The target is a PPPDE domain-containing protein from Saccharomycetales.

Target sequence: MSDVQLYVYDLSKGLARSFGPMLGLSIEGVWHSAIVVHGKEIYFGQGIHVCDAGKTHLGAAEKVEQLGKTELPWEIIAEYLEDINERWSAEKYHLLEHNCNHFSAYLSEFLTGAGIPLYVSSVASQVAATPFGQMLSQQLAFNNGGATWVP

Starting binder sequence: QILFRLIDLAIRLLRRRGGDPEASFIALVVAIAAMGRLEDGDEDEEESEEEEEAFEEFYNFLKELEDELDQ

Folding the sequences together gives this model.
């Protein structure tokens, strides 16, 4: 059995606390997350990325959450990541509907049977619920050609 | 006003080709926050000194991200 952890990074480096109340949003960070298992850190952005735990460009994780345990050895997990690569390719990334936190939840479900903490995943849904979020997301996806990298 | 500058910078980051998903995500959240504040601000608007400092901190933060991506 191996521990499965979520490394959580605040992309705003603490600034979201200043904006959340101004928008009526209940957020304390703009969260990026990655799954850590077998000493590897796995996340989605421009495709699925794997590195040694703690070695991403984001520096130290703000929080580490315990997601559960897995009986799967690394070799099986790596094979699974290859099997799902098409679903999580770079051109499939969508800031609000198919982002790094959606991937972390998807992979956690496979490894442990459970998702990730709601505070991590709720930023995108709170933003999507605003009139500006819907309008801006549609314009960016349309203006960038939908099939290319969309922010 | 700082809000216009912040929105402009955030949109510039969002439109960047070959973009960075993390930088794009923070820029989207910031743009939405600033646009909501701007729409709401017809009222007499006094931004508190704390609010102005927060917006300036976000501007500086996004500007540093832009500079890093340009290098």
């Amino acid at each position: 059995m191996s521990d499965v952890q979520l490394y959580v990074y605040d992309l705003s480096k603490g600034l979201a606390r200043s904006f959340g109340p101004m928008l009526g949003l209940s957020i304390e960070g703009v969260w990026h997350s990655a799954i850590v298992v077998h000493g590897k850190e796995i996340y989605f952005g421009q495709g699925i990325h794997v590195c040694d735990a703690g070695k991403t460009h984001l520096g130290a994780a703000e929080k580490v959450e315990q997601l559960g345990k897995t009986e799967l050895p690394w070799e099986i997990i790596a094979e699974y990541l290859e099997d799902i690569n098409e679903r999580w390719s770079a051109e499939k990334y969508h800031l609000l509907e198919h982002n790094c936190n959606h991937f972390s939840a998807y992979l956690s479900e496979f490894l442990t049977g459970a998702g990730i903490p709601l505070y991590v995943s709720s930023v995108a849904s709170q933003v999507a619920a605003t009139p500006f979020g819907q309008m801006l997301s549609q314009q960016l996806a349309f203006n960038n050609g939908g099939a290319t990298w969309v922010p | 006003q700082i809000l216009f500058r912040l929105i402009d910078l955030a949109i510039r980051l969002l439109r960047r080709r070959g973009g960075d998903p993390e930088a794009s995500f923070i820029a989207l959240v910031v743009a939405i926050a600033a646009m909501g504040r701007l729409e709401d601000g017809d009222e007499d608007e006094e931004e508190s000194e704390e609010e102005e400092e927060a917006f300036e901190e976000f501007y500086n933060f996004l500007k540093e991200l832009e500079d890093e991506l340009d290098q």

All structures, and every judgment of whether a substitution strengthens, weakens or preserves binding, are computed rather than measured.

## Variant 1: Asp20→Ile/Gly36→Val

Binder Asp20, in a loop, lies at the edge of target Gln46, and Gly36, in helix 2, grazes target Phe132. Introduced into the starting design, Asp20→Ile/Gly36→Val produces a predicted loss in binding. No reliable bound structure emerges. Either β-branched side chain might crowd its site, but their effects cannot be separated.

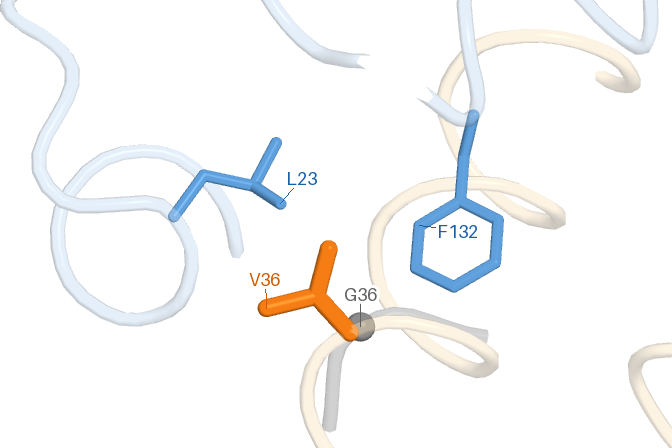
Gly36→Val near target Leu23 and Phe132, with the old side chain gray, the new one orange and target residues blue. Here and below, any dashes link polar atoms that lie close in one sampled model; the description keeps to bonds found in a majority of the models.

## Variant 2: Gly19→Met/Ser24→Met

The backbone of binder loop residue Gly19 hydrogen-bonds to target Gln46, while Ser24 in helix 2 rests against target Leu95. This variant is predicted to leave the binder less able to bind. Its placement on the target is uncertain. Methionine may be too long for position 24, or the loop may need glycine's flexibility.

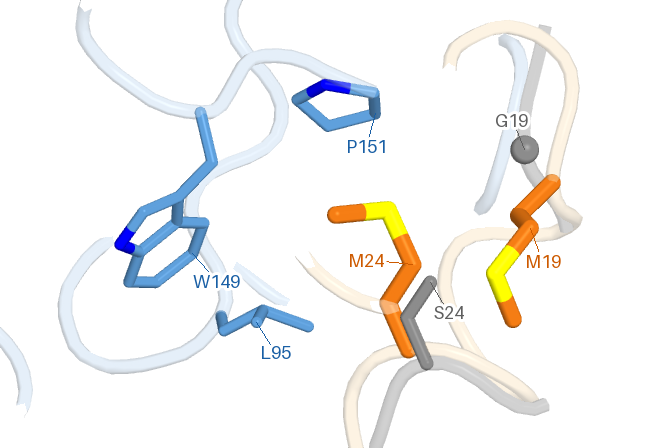
Ser24→Met/Gly19→Met with target Leu95, Trp149 and Pro151.

## Variant 3: Leu6→Gln/Ser24→Met

Binder Leu6, in helix 1, has no persistent target contact, and Ser24 meets target Leu95. The Leu6→Gln/Ser24→Met change is expected to hurt binding. The complex is again unresolved. Met24 is a recurring suspect, although a polar glutamine could also disturb packing between the binder's helices.

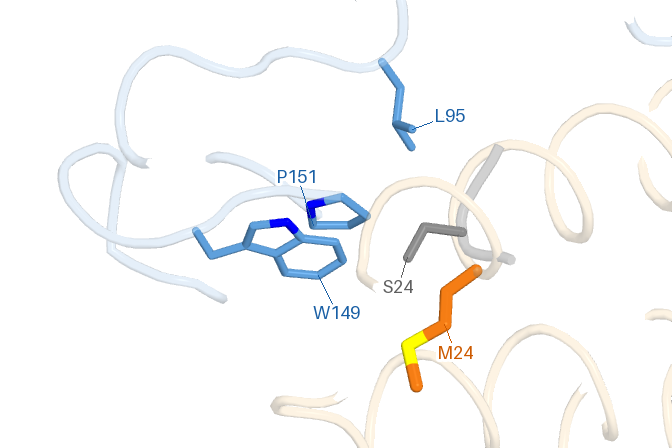
Ser24→Met, overlaid on the parent's pose, with target Leu95, Trp149 and Pro151.

## Variant 4: Leu6→Gln/Ile32→Phe

Binder Leu6 makes no lasting contact, whereas Ile32 in helix 2 sits against target Val127, Phe132, Gly133 and Leu136. The Leu6→Gln/Ile32→Phe form is modelled as gripping the target less tightly. It cannot be placed with confidence. An aromatic ring may overfill this hydrophobic site, though Gln6 could also be responsible.

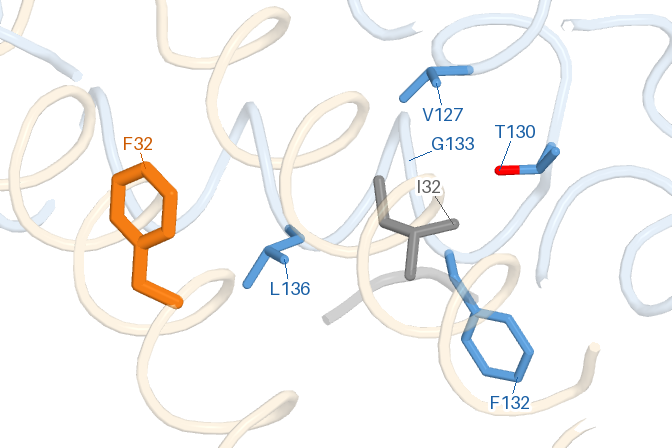
Ile32→Phe, overlaid on the parent's pose, with target Val127, Thr130, Phe132, Gly133 and Leu136.

## Variant 5: Glu39→Arg/Glu51→Met

Binder Glu39 in helix 2 contacts target Phe132, and Glu51 in helix 3 contacts target Met22. With both substitutions present, predicted binding appears unaffected, and the parent is retained. Each new side chain keeps the same partner. Binder Ala54 gains target Met22, while Ala33 loses target Leu23. These sites probably use the side chains' aliphatic stems more than a particular charge.

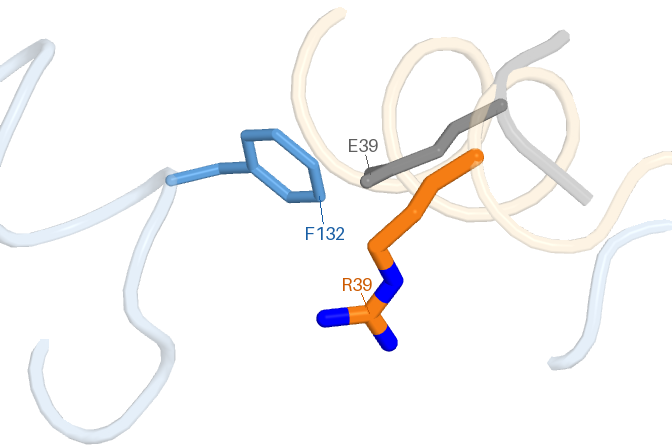
Glu39→Arg beside target Phe132.

## Variant 6: Gly19→Ala/Ala33→Ile

Binder Gly19 supplies the backbone hydrogen bond to target Gln46, and Ala33 in helix 2 faces target Phe19 and Leu23. Together, the substitutions produce a computed loss in binding. The prediction settles on no dependable arrangement. Both add bulk, which may strain the loop or hold helix 2 away from the target.

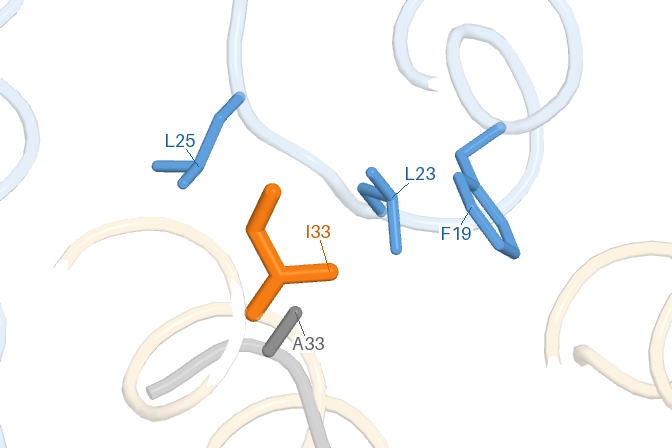
Ala33→Ile with target Phe19, Leu23 and Leu25.

## Variant 7: Ile11→Leu/Arg15→Ala

In binder helix 1, Ile11 and Arg15 only brush target Leu136 and Asn143, respectively. The Ile11→Leu/Arg15→Ala variant is predicted to be better able to bind, and it becomes the parent. Neither new residue holds a steady target contact, so contacts do not explain the gain. Leucine and alanine both favor helices and may stabilize this one.

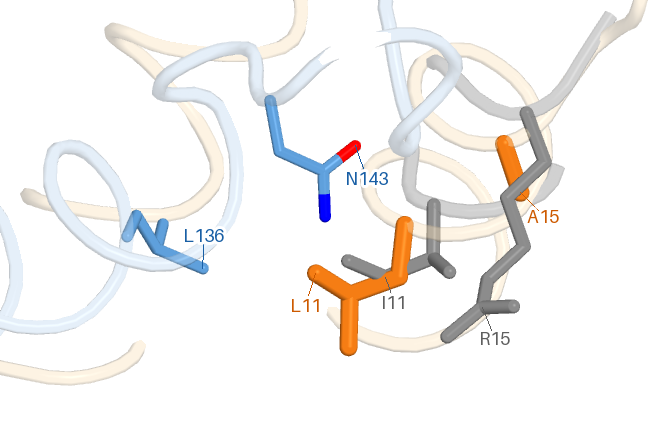
Arg15→Ala/Ile11→Leu with target Leu136 and Asn143.

## Variant 8: Ser24→Met/Ala34→Gln

In binder helix 2, Ser24 contacts target Leu95, and Ala34 just reaches target Leu23. The change is predicted to hurt binding severely. No credible complex is obtained. Met24 has now accompanied a loss with three different partners, suggesting limited room beside Leu95, although it is never tested alone.

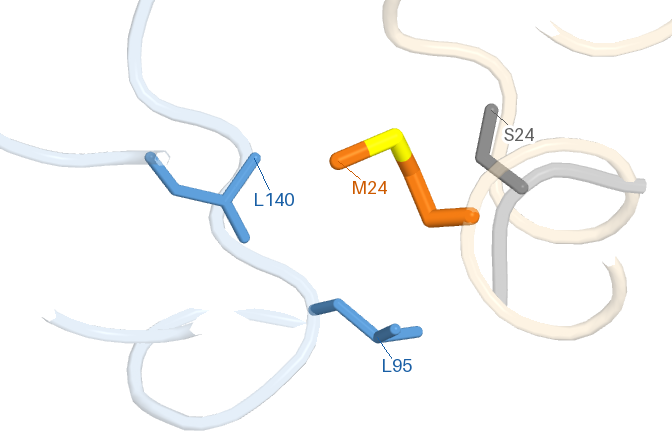
Ser24→Met with target Leu95 and Leu140.

## Variant 9: Leu28→Phe/Ile32→Leu

Binder Leu28 in helix 2 lies against target Leu95, Leu96 and Leu136. One turn along, Ile32 meets target Val127, Thr130, Phe132, Gly133 and Leu136. This form is expected to grip the target less tightly.

Phe28 keeps the old partners and adds target Val127, Gly133, Ser137 and Leu140, while Leu32 loses Thr130. Binder Ile26 and Val29 also reach target Phe19, and Glu57 reaches target Leu15. Broader contact does not ensure a better fit, and the ring and neighboring leucine may compete for space.

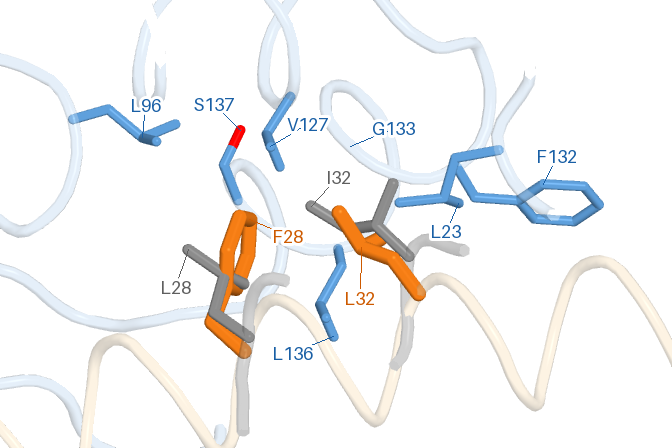
Ile32→Leu/Leu28→Phe with target Leu96, Val127, Phe132, Gly133, Leu136 and Ser137.

## Variant 10: Glu39→Leu

Binder Glu39 rests on target Phe132. In the presence of Glu39→Leu, predicted binding appears greatly diminished. The binder has no well-defined position on the target. Since arginine is tolerated in variant 5, negative charge is unlikely to be essential. The site may instead need a flexible side chain with a water-compatible tip.

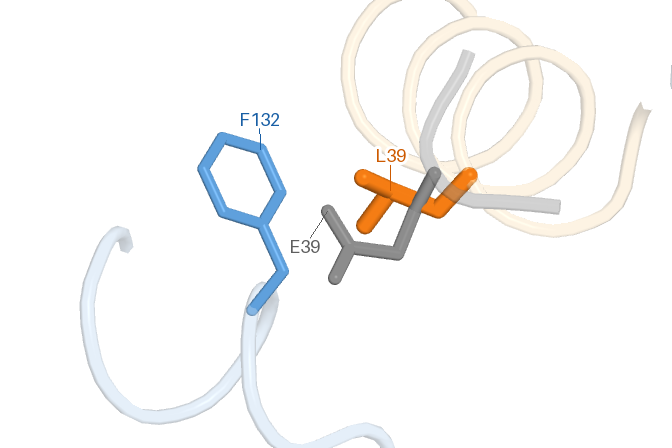
Glu39→Leu beside target Phe132.

## Variant 11: Gly18→Trp

Binder Gly18, in the loop after helix 1, makes marginal contact with target Pro151. Introduced into the parent, Gly18→Trp produces a large predicted loss in binding. The bound geometry is undetermined. Glycine allows backbone angles unfavorable to other residues, so tryptophan may distort the turn or crowd the target's C-terminus.

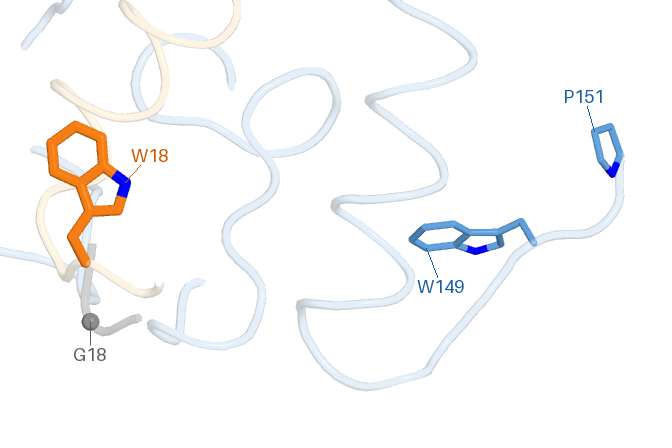
Gly18→Trp with target Trp149 and Pro151.

## Variant 12: Ile32→Val

Binder Ile32 contacts target Val127, Thr130, Phe132, Gly133 and Leu136. The Ile32→Val variant is predicted to leave the binder much better able to bind, and it becomes the parent.

Val32 retains only Thr130 and Phe132, but binder Leu28 gains target Val127, and binder Leu11 gains target Leu136. Removing one methylene probably lets the neighboring residues settle against the target. Limited space would also fit the losses in the variants carrying Phe32 or Leu32.

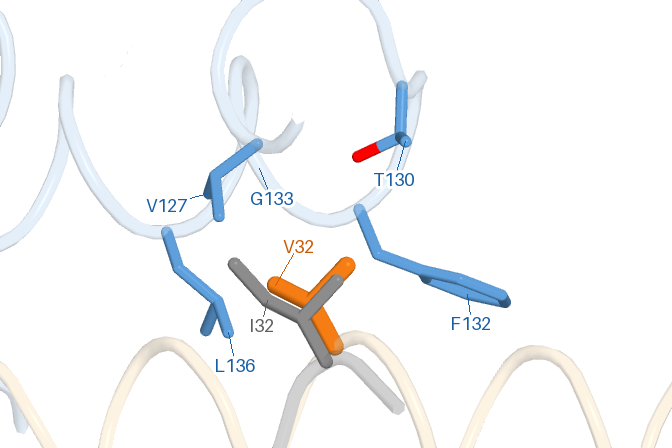
Ile32→Val with target Val127, Thr130, Phe132, Gly133 and Leu136.

## Variant 13: Gly18→Leu/Phe25→Trp

Binder Gly18 has no stable contact in this parent. Phe25 in helix 2 nestles among target Leu11, Val30, Leu95, Val123 and Ala124. The change is expected to hurt binding substantially.

Leu18 finds no lasting partner, while Trp25 preserves the ring's contacts and adds a hydrogen bond to the backbone of target Trp31. These contacts do not account for the loss. Replacing Gly18 may again strain the loop, though the larger ring could also fit poorly.

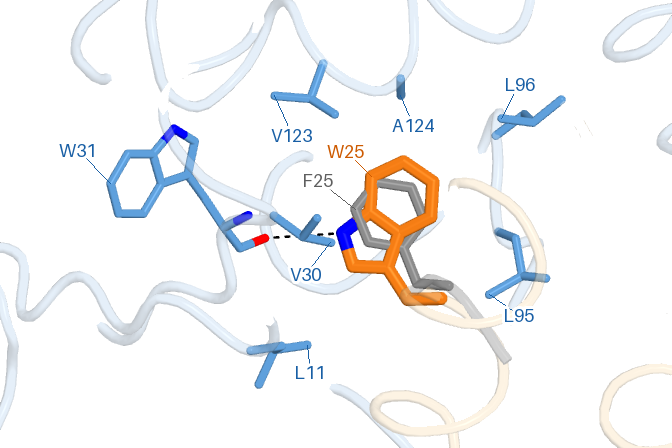
Phe25→Trp with target Leu11, Val30, Trp31, Leu95, Val123 and Ala124.

## Variant 14: Pro21→Ala/Ala34→Leu

Binder Pro21, at the start of helix 2, meets target Gly45, Gln46 and Tyr93, and Ala34 skims target Leu23. This form is modelled as gripping the target far less tightly.

Ala21 keeps only Tyr93, while Leu34 engages target Phe19 and Leu23. Binder Arg37 gains target Leu23 and a hydrogen bond to the Met22 backbone, and Phe55 gains target Phe19. However, binder Leu6, Ile26 and Val29 lose target Leu23, Ser12 and Leu25, respectively. Reduced anchoring at position 21 or added bulk at 34 may unseat the helix.

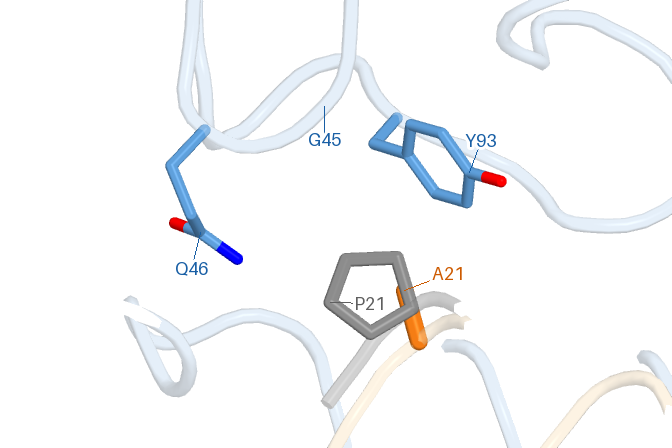
Pro21→Ala with target Gly45, Gln46 and Tyr93.

## Variant 15: Pro21→Asn/Ile26→Leu

Binder Pro21 contacts target Gly45, Gln46 and Tyr93, and Ile26 in helix 2 contacts target Ser12 and Val30. With Pro21→Asn/Ile26→Leu, predicted binding appears enhanced, and the variant becomes the parent.

Asn21 keeps Tyr93 and hydrogen-bonds to the backbone of Gly45, which alanine's side chain cannot do. Leu26 keeps both partners and adds target Leu11, while binder Val29 loses target Leu25. The polar anchor, the leucine's different reach, or both may underlie the gain.

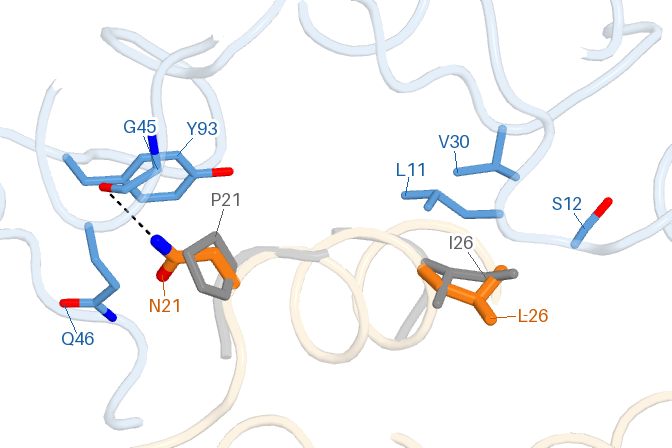
Pro21→Asn/Ile26→Leu with target Leu11, Ser12, Val30, Gly45, Gln46 and Tyr93.

## Variant 16: Glu47→Met

Binder Glu47 lies in the loop before helix 3, without sustained target contact. Introduced into the parent, Glu47→Met produces a computed loss in binding.

Met47 likewise stays clear of the target. Binder Glu22 gains target Leu58 and a hydrogen bond to His57, and binder Glu57 gains target Leu15. Binder Leu6 and Phe58 lose target Leu23 and Gly20, respectively. The effect is presumably indirect, perhaps because an exposed loop suits a charged residue.

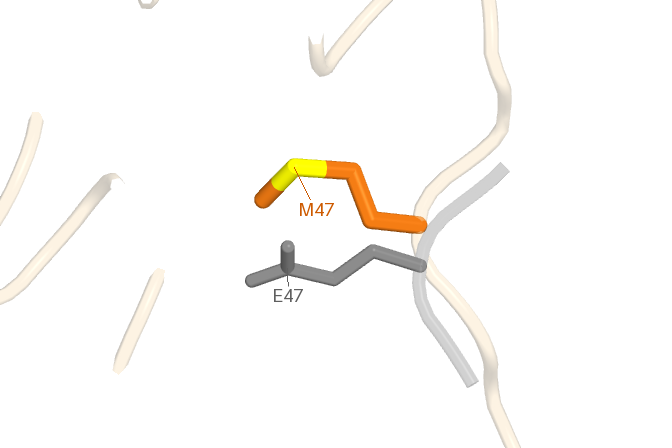
Glu47→Met, with no target residue close enough to be drawn.

## Variant 17: Glu51→Asp

Binder Glu51 lies against target Met22. The Glu51→Asp variant is predicted to be about as able to bind as the parent, which is retained.

The shorter Asp51 loses Met22, and the binder shifts. Its Leu6 and Ala33 gain target Phe19 while losing Leu23 and Leu25, respectively. Binder Val29 gains target Val127, and Phe25 loses target Ala124. These exchanges may offset each other, and the tolerance of methionine in variant 5 also suggests a permissive position.

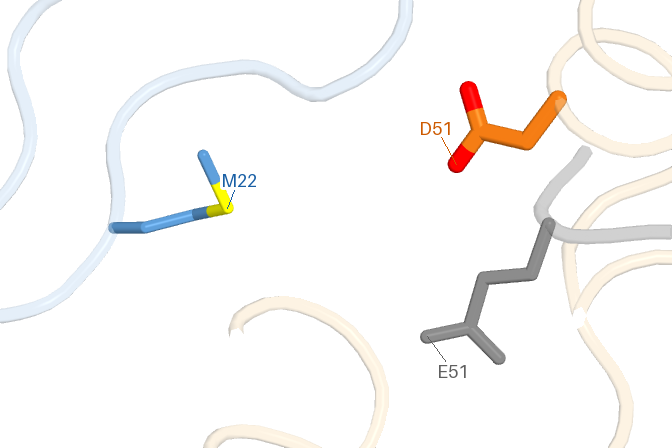
Glu51→Asp near target Met22.

## The final design and the target's preferences

The best design is variant 15, which carries Ile11→Leu/Arg15→Ala/Pro21→Asn/Ile26→Leu/Ile32→Val. It has a confidently modelled interface and is predicted to bind far better than the starting design.

Final binder sequence: QILFRLIDLALRLLARRGGDNEASFLALVVAVAAMGRLEDGDEDEEESEEEEEAFEEFYNFLKELEDELDQ

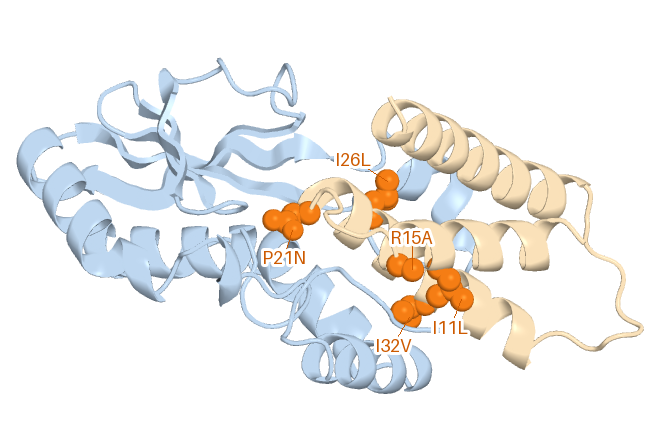
The final complex, with the target pale blue, the binder pale orange and side chains that differ from the start shown as orange spheres.

The predictions favor a largely hydrophobic face on binder helix 2. Phe25 meets target Val30, Val123 and Ala124, and Leu26 meets target Leu11, Ser12 and Val30. Leu28 covers target Leu95, Leu96, Val127 and Leu136. Position 32 gives the clearest lesson, favoring a compact valine against target Val127, Thr130 and Phe132. At the start of the helix, Asn21 offers a hydrogen bond to the target's Gly45 backbone, although its benefit is not separated from that of Leu26.

The other helices flank this face. In helix 3, binder Phe58 and Phe61, neither of which is varied, cover target residues from Ser12 to Leu23. In helix 1, binder Leu11 meets target Leu136, Ala15 rests on target Trp149, and Leu14 forms a backbone hydrogen bond with that tryptophan.

The predictions also favor keeping the binder's Gly18, a long polar residue at 39 and glutamate at 47, while position 51 is permissive. On the weaker evidence of paired substitutions, they disfavor replacing Gly19, enlarging Ser24, Ala33, Ala34 or Gly36, and placing larger rings at 25, 28 or 32. Overall, they favor side chains sized to their sites over bulk added to gain more contact.